The target here is Gar1, a protein of the H/ACA RNA-protein complex, in its archaeal form. H/ACA complexes are best known for guiding the conversion of uridine to pseudouridine in RNA. The binder is a nanobody, a single antibody domain that reaches its target mainly through three loops, CDR1, CDR2 and CDR3. Its residues are numbered here simply by counting along the chain, not by an antibody scheme. Every structure and every effect on binding described below was computed, not measured at the bench.

Target sequence: MRVIGEVISLPAPNMALIRVVSLPKIGDFVYTEKKHYRGKVVDILGPTSKPYVLIRFEKSPKVGWRVVSYGRRRGIRRI

Starting nanobody sequence: DVQLQASGGGSVQAGGSLRLSCVASQNLAIFDIVGWYRQVPGSQRERVALIILTEIFYAGSVEGRFTISRDNAKNSIYLQMNNLKPEDSAVYYCRAIRAYSYWGQGTQVTVSS

In silico complex, binder last:
Amino acid sequence: MRVIGEVISLPAPNMALIRVVSLPKIGDFVYTEKKHYRGKVVDILGPTSKPYVLIRFEKSPKVGWRVVSYGRRRGIRRI
Amino acid sequence: DVQLQASGGGSVQAGGSLRLSCVASQNLAIFDIVGWYRQVPGSQRERVALIILTEIFYAGSVEGRFTISRDNAKNSIYLQMNNLKPEDSAVYYCRAIRAYSYWGQGTQVTVSS
């Protein structure tokens, strides 16, 4: 589990602006730490030294919620 | 939805100044993210200046020369461009972001040496 950042605003109900601590890639799937709402990174804004990301979520998160990544292989098992 | 109308472009000599304006058709105050981008034919549209909430960011090539501002009472976004260089010649587009990105139609800036 890697913390991507924190929701600092909701430009629209299902669109969250995140202050980044660990930069994801556009198209990455991420989750809110609370309630595990799934989102997709749609844009990267701001300078490289202080990036922000826009994430479109399936359900609207709240300001202050942390956003996390579980990596590509999490939740998939070979049997 | 919002419509954005960009204006204020024109031709100037190197070292000159221009002020771009972008008027929104409705309440600009609901947009947390606004900015200016520019595009030279054959290249990707590049970020020039952004306001993200209360913070302002510039491309390195324009920092110290350009100033972005917004006036929500006038539903307007501005770009003051000082000490213009030929490399600043482009079509300038304003942008406002909510559920979608909304773009102005562009205004041409041409800087002669």

In the starting model, the nanobody sat on a patch of Gar1 built from strands and the loops beside them. The middle of the patch was greasy: Ile33 in CDR1 packed against the target's Leu17, Leu45 and Leu54, Ile97 in CDR3 covered Leu45 and Leu54, and Leu53 in CDR2 lay against Ile8, Ser9 and Leu17. Ile52 and Phe57, also in CDR2, both packed on Tyr52, with Phe57 reaching Pro47 and Lys50 as well. Polar contacts ringed this core. The binder's Arg95 formed a salt bridge with Asp43, and its Glu55 formed one with Lys50 plus a hydrogen bond to Tyr52. Framework residue Arg47 hydrogen-bonded to the backbone of Gly46, and the backbone of Ala99 hydrogen-bonded to Arg56.

Each trial below changed the working design, meaning the best version so far, and was judged against it.

Trial 1 made the mutation Arg95→His. Arg95, in CDR3, held the salt bridge with the target's Asp43. The mutant scored far below the working design, which stayed as it was. The model no longer settled on a trustworthy placement, so there were no new contacts to interpret. A likely reason is charge: histidine is mostly neutral at physiological pH and makes a weaker partner for an acidic residue.

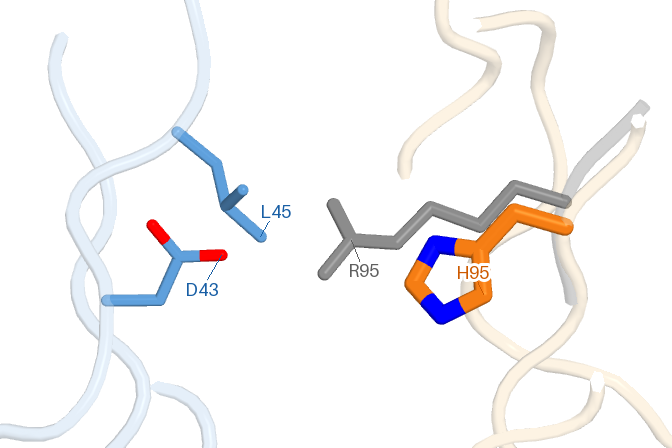
Arg95→His near Asp43 and Leu45 of the target, with the old side chain in gray, the new one in orange and the target's residues in blue. In every panel, a dashed line is a polar contact in that particular model; some don't hold up in repeat predictions, and the text doesn't count them.

Trial 2 moved along CDR3 to Ile97→Leu. Ile97 packed on Leu45 and Leu54 of the target. Predicted affinity decreased sharply, and the mutation was dropped. Here too the binding pose became unreliable. Leucine is as greasy as isoleucine and the same size, differing only in where it branches, so the contacts do not explain why the loss was so large.

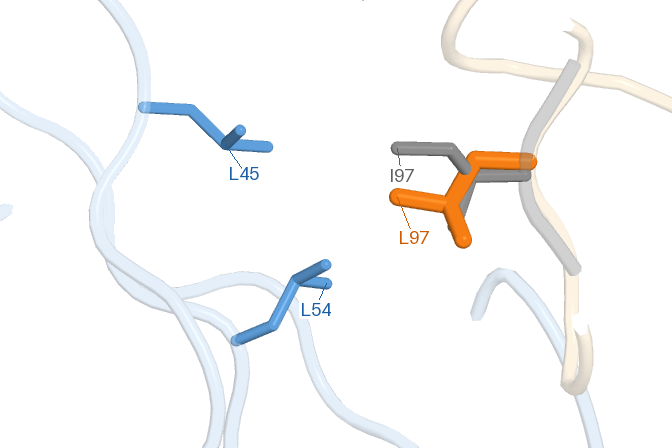
Ile97→Leu beside the target's Leu45 and Leu54.

Trial 3 returned to the salt-bridge position with Arg95→Thr, replacing the long, charged side chain that paired with Asp43 by a short, neutral one. It was far inferior by the score, and arginine stayed. The model again gave no dependable pose. Threonine cannot form a salt bridge, which probably accounts for much of the predicted loss.

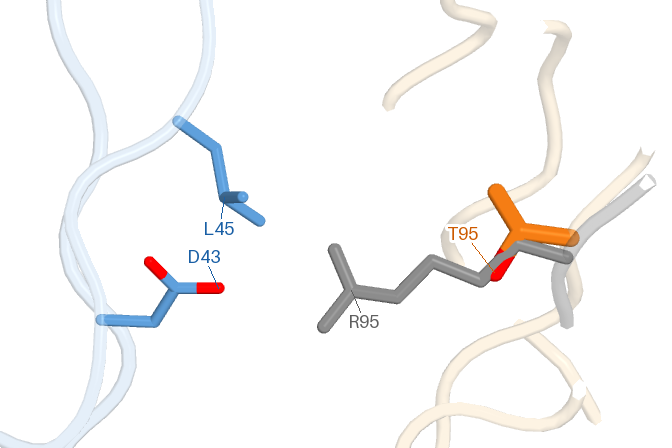
Arg95→Thr, shown with Asp43 and Leu45 of the target.

Trial 4 turned to CDR2 with Phe57→Trp. Phe57 packed on Pro47, Lys50 and Tyr52, and tryptophan offered a larger aromatic surface. The mutant scored below the working design and was not kept. Trp57 packed on Gly46 and Pro47 instead, leaving Lys50 and Tyr52, while the binder's Ile52 picked up Leu17. The larger ring may simply have been harder to accommodate here.

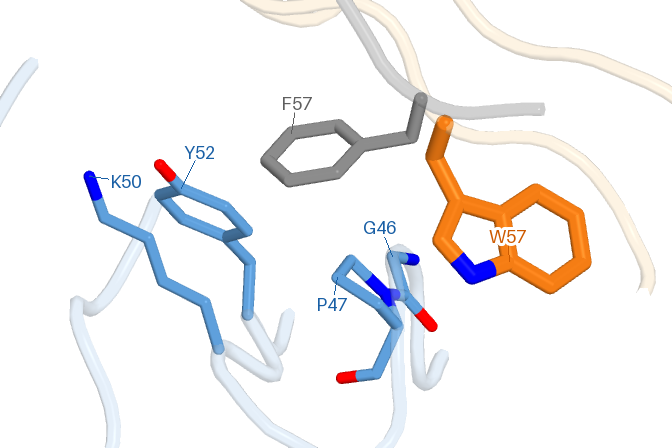
Phe57→Trp near the target's Gly46, Pro47, Lys50 and Tyr52.

Trial 5 made Ile33→Val in CDR1, trimming a side chain that packed on Leu17, Leu45 and Leu54 in the greasy center. The change was expected to reduce affinity, and isoleucine was retained. Val33 kept only its packing on Leu45, and the neighboring Leu53 lost its contact with Ser9. Valine is smaller, so it probably covered less of the target's leucine cluster.

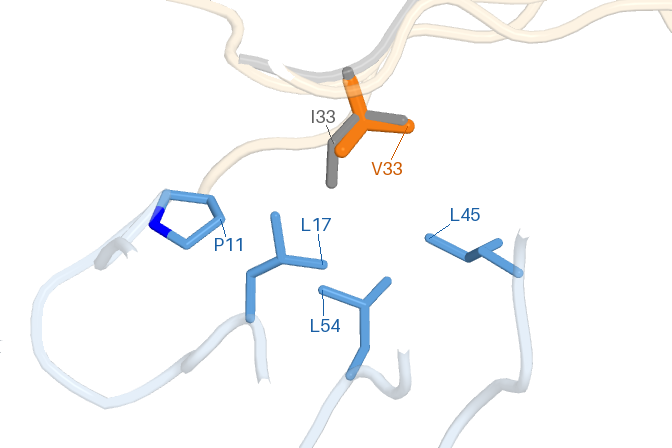
Ile33→Val with Pro11, Leu17, Leu45 and Leu54 of the target.

Trial 6 made Phe57→Asn, putting a small polar side chain where the aromatic ring had packed on Pro47, Lys50 and Tyr52. Predicted affinity increased, and Asn57 was carried forward. Yet the visible contacts shrank: Asn57 touched only Pro47, and Arg47 lost its hydrogen bond to the backbone of Gly46. The contacts therefore do not account for the gain. One possibility is that a smaller, polar residue is easier to accommodate at this spot.

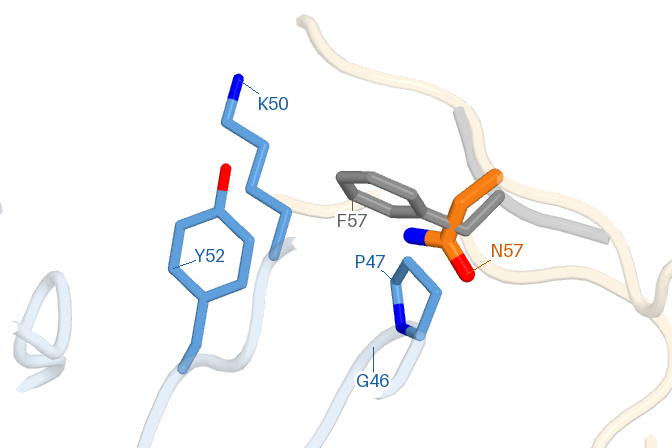
Phe57→Asn near the target's Gly46, Pro47, Lys50 and Tyr52.

Trial 7 tested Ala29→Pro in CDR1. Ala29 had no steady contact with the target, so any effect would have to be indirect, perhaps through the stiffness proline brings to a loop. The score was essentially unchanged, and alanine stayed. Pro29 made no steady contact either, in keeping with a position that sits away from the interface.

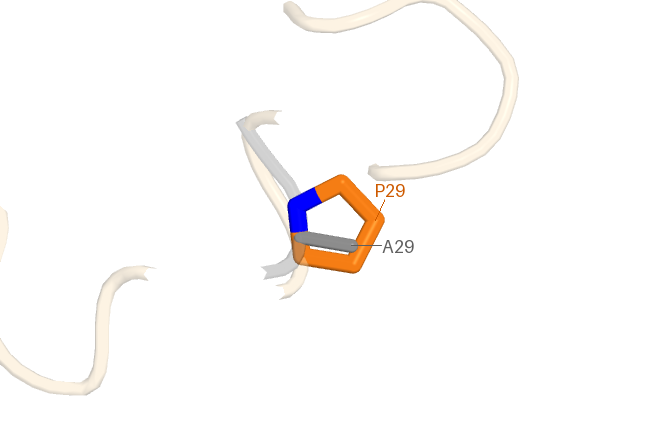
Ala29→Pro in CDR1, where no target residue is close enough to be drawn.

Trial 8 made Ile33→Leu, keeping the size and greasiness of the side chain that had packed on Leu17, Leu45 and Leu54 but moving its branch point. It scored far below the working design and was rejected. The modelled complex lost its well-defined pose. As size and polarity barely changed, the side chain's shape is the likeliest culprit, though without a reliable pose this remains a guess.

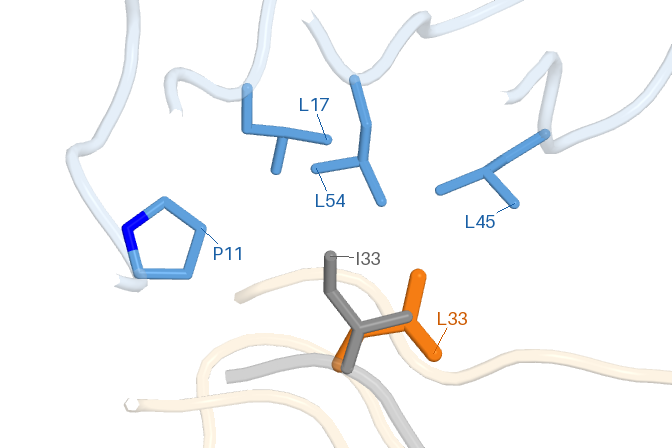
Ile33→Leu among the target's Pro11, Leu17, Leu45 and Leu54.

Trial 9 made Asp32→Lys, next door in CDR1. Asp32 only grazed Ser9, Leu10 and Pro11 of the target, and the mutation swapped its short, negative side chain for a long, positive one. This was superior by the score, and Lys32 joined Asn57 in the working design. The new lysine hydrogen-bonded to Ser9 and to the backbone of Leu10. Its greater length probably let it reach partners that the aspartate had not engaged.

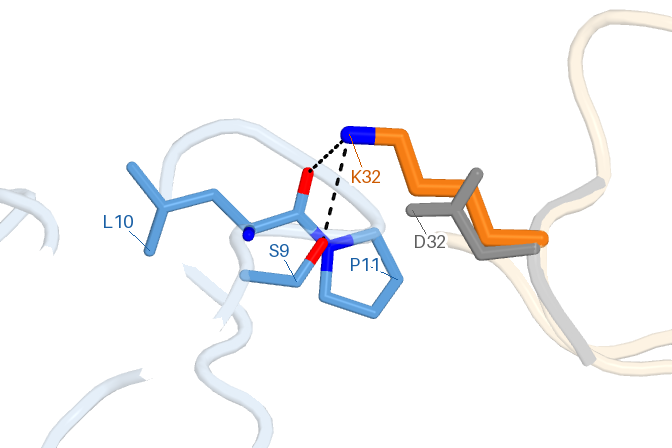
Asp32→Lys beside Ser9, Leu10 and Pro11 of the target.

Trial 10 tried Ile33→Leu again, now with Lys32 and Asn57 in place. In this background Ile33 packed on Leu17 and Leu45. The mutant was expected to reduce affinity, and Ile33 stayed. This time the pose could be read: Leu33 packed on Pro11, Leu17 and Leu54, but Lys32 lost its hydrogen bonds to Ser9 and the Leu10 backbone. The differently shaped side chain may have disturbed its neighbor.

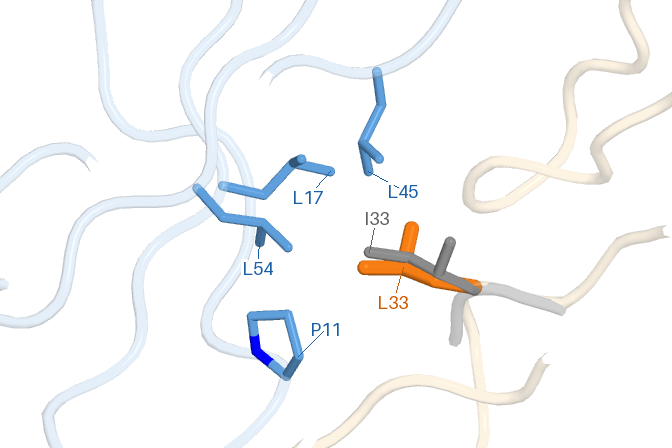
Ile33→Leu in the updated design, with the target's Pro11, Leu17, Leu45 and Leu54.

Trial 11 made Asn57→Phe, restoring the starting design's aromatic ring at a position where asparagine packed only on Pro47. The mutant was inferior by the score, so Asn57 was kept. Phe57 regained Pro47, Lys50 and Tyr52, while Ile33 added Leu54 and Ile52 added Leu45; only Arg47's packing on Pro47 was lost. More packing did not bring a better prediction, which again fits a preference for a smaller, polar side chain.

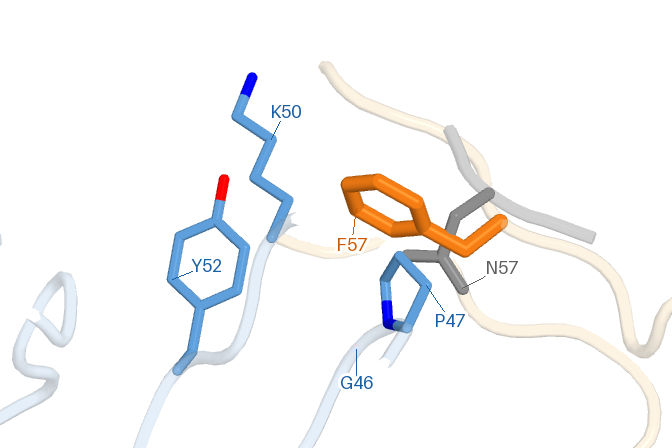
Asn57→Phe near Gly46, Pro47, Lys50 and Tyr52 of the target.

Trial 12 made Arg95→Ser, exchanging the partner of Asp43 for a small, neutral side chain. Predicted affinity dropped steeply, and the working design did not change. No credible pose emerged. Serine is polar but uncharged, so polarity alone seems a poor substitute for arginine's positive charge.

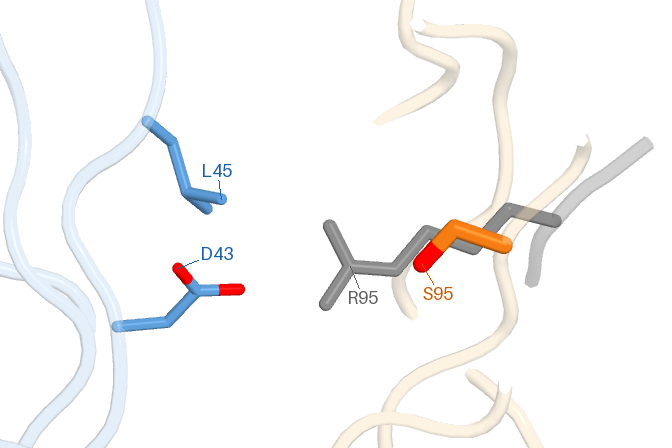
Arg95→Ser, shown with the target's Asp43 and Leu45.

Trial 13 made Arg95→Phe, testing bulk and greasiness in place of the charge that paired with Asp43. The mutant scored far lower, and Arg95 remained. The placement was once more too uncertain to interpret. Phenylalanine has size but no charge to offer Asp43, which is the probable reason for the loss.

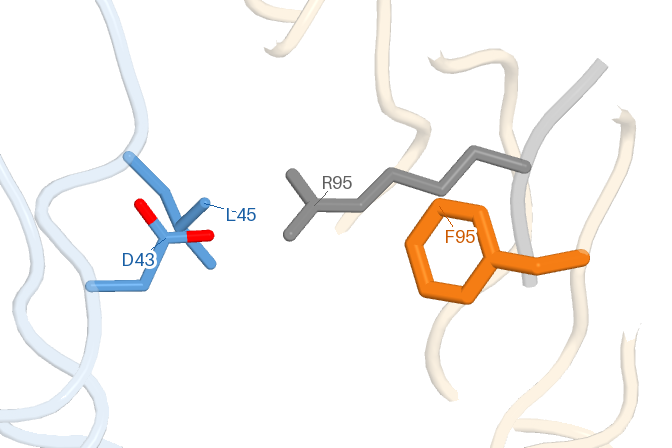
Arg95→Phe near Asp43 and Leu45 of the target.

Trial 14 made Leu50→Gly in CDR2. Leu50 sat at the edge of the contact area, making only marginal contact with Leu45 and Gly46, and glycine removed its side chain altogether. The mutation was expected to enhance affinity, and Gly50 was carried forward with Asn57 and Lys32. Gly50 had no steady contact of its own, but Ile52 now packed on Leu17 and Leu45 as well as Tyr52. Lys32 lost its hydrogen bond to the Leu10 backbone. Removing a bulky side chain may have given Ile52 room to settle closer.

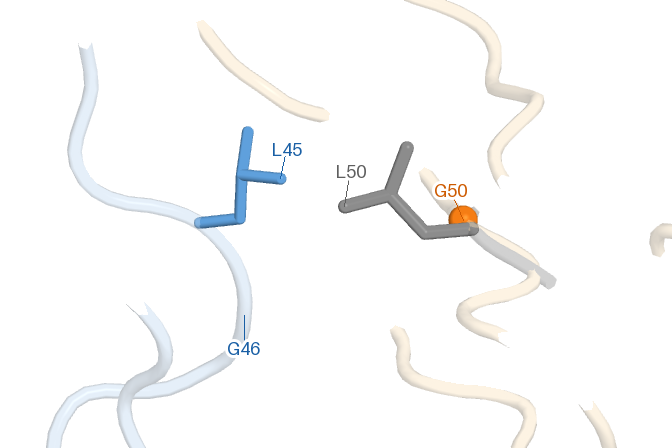
Leu50→Gly beside the target's Leu45 and Gly46.

Trial 15 revisited Asn57→Phe with Gly50 now present. Asn57 still packed on Pro47. The ring scored below the working design, and asparagine stayed. Phe57 packed on Gly46 and Pro47, while Arg47 gave up Gly46 and moved onto Leu45. The likely reason is again that a large aromatic side chain suits this spot less well than a small polar one.

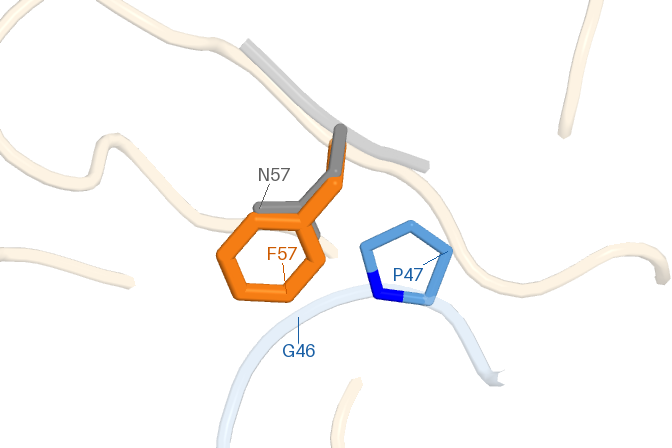
Asn57→Phe in the design with Gly50, near Gly46 and Pro47 of the target.

Trial 16 made Ile52→Val, shortening a CDR2 side chain that packed on Leu17, Leu45 and Tyr52. Predicted affinity decreased, and Ile52 was retained. Val52 still touched Leu17 and Tyr52 but lost Leu45. Being smaller, it probably filled less of the greasy surface.

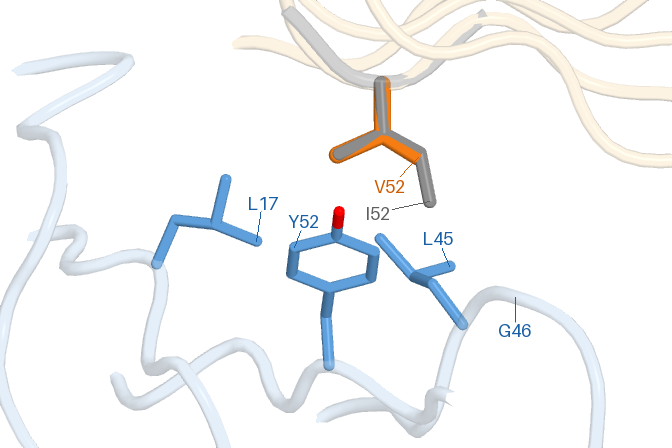
Ile52→Val with the target's Leu17, Leu45, Gly46 and Tyr52.

That was the last trial. The best design is the one from trial 14, which differs from the start by Phe57→Asn, Asp32→Lys and Leu50→Gly. Together they are predicted to give a large improvement over the starting nanobody, with a confidently modelled interface.

Final nanobody sequence: DVQLQASGGGSVQAGGSLRLSCVASQNLAIFKIVGWYRQVPGSQRERVAGIILTEINYAGSVEGRFTISRDNAKNSIYLQMNNLKPEDSAVYYCRAIRAYSYWGQGTQVTVSS

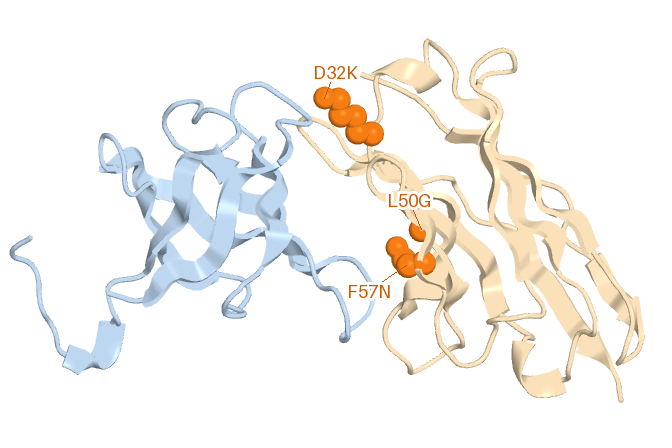
The whole final complex, with Gar1 in pale blue, the nanobody in pale orange and the side chains that differ from the start as orange spheres.

What the predictions favor on this face of Gar1 is a greasy core held by charged contacts. At position 95, arginine is the clear choice: it pairs with Asp43, and histidine, threonine, serine and phenylalanine all fared far worse. Positions 33, 52 and 97 should stay isoleucine among the options tried. They cover the cluster of Leu17, Leu45 and Leu54, with Ile52 also meeting Tyr52. Valine was worse at 33 and 52, and leucine was worse at 33 and 97, so greasiness alone is not enough.

Position 57, beside Pro47, favors a small polar residue such as asparagine; phenylalanine and tryptophan are best avoided, even when they touch more of the target. At position 50, glycine did better than leucine, possibly by making room for Ile52. Lysine did better than aspartate at 32, but its hydrogen bonds were not all kept in the final model, so how it helps is less certain. Leu53, Glu55 and the backbone of Ala99 also hold the final interface together. None of them was varied, so keeping them is the cautious choice rather than a tested one.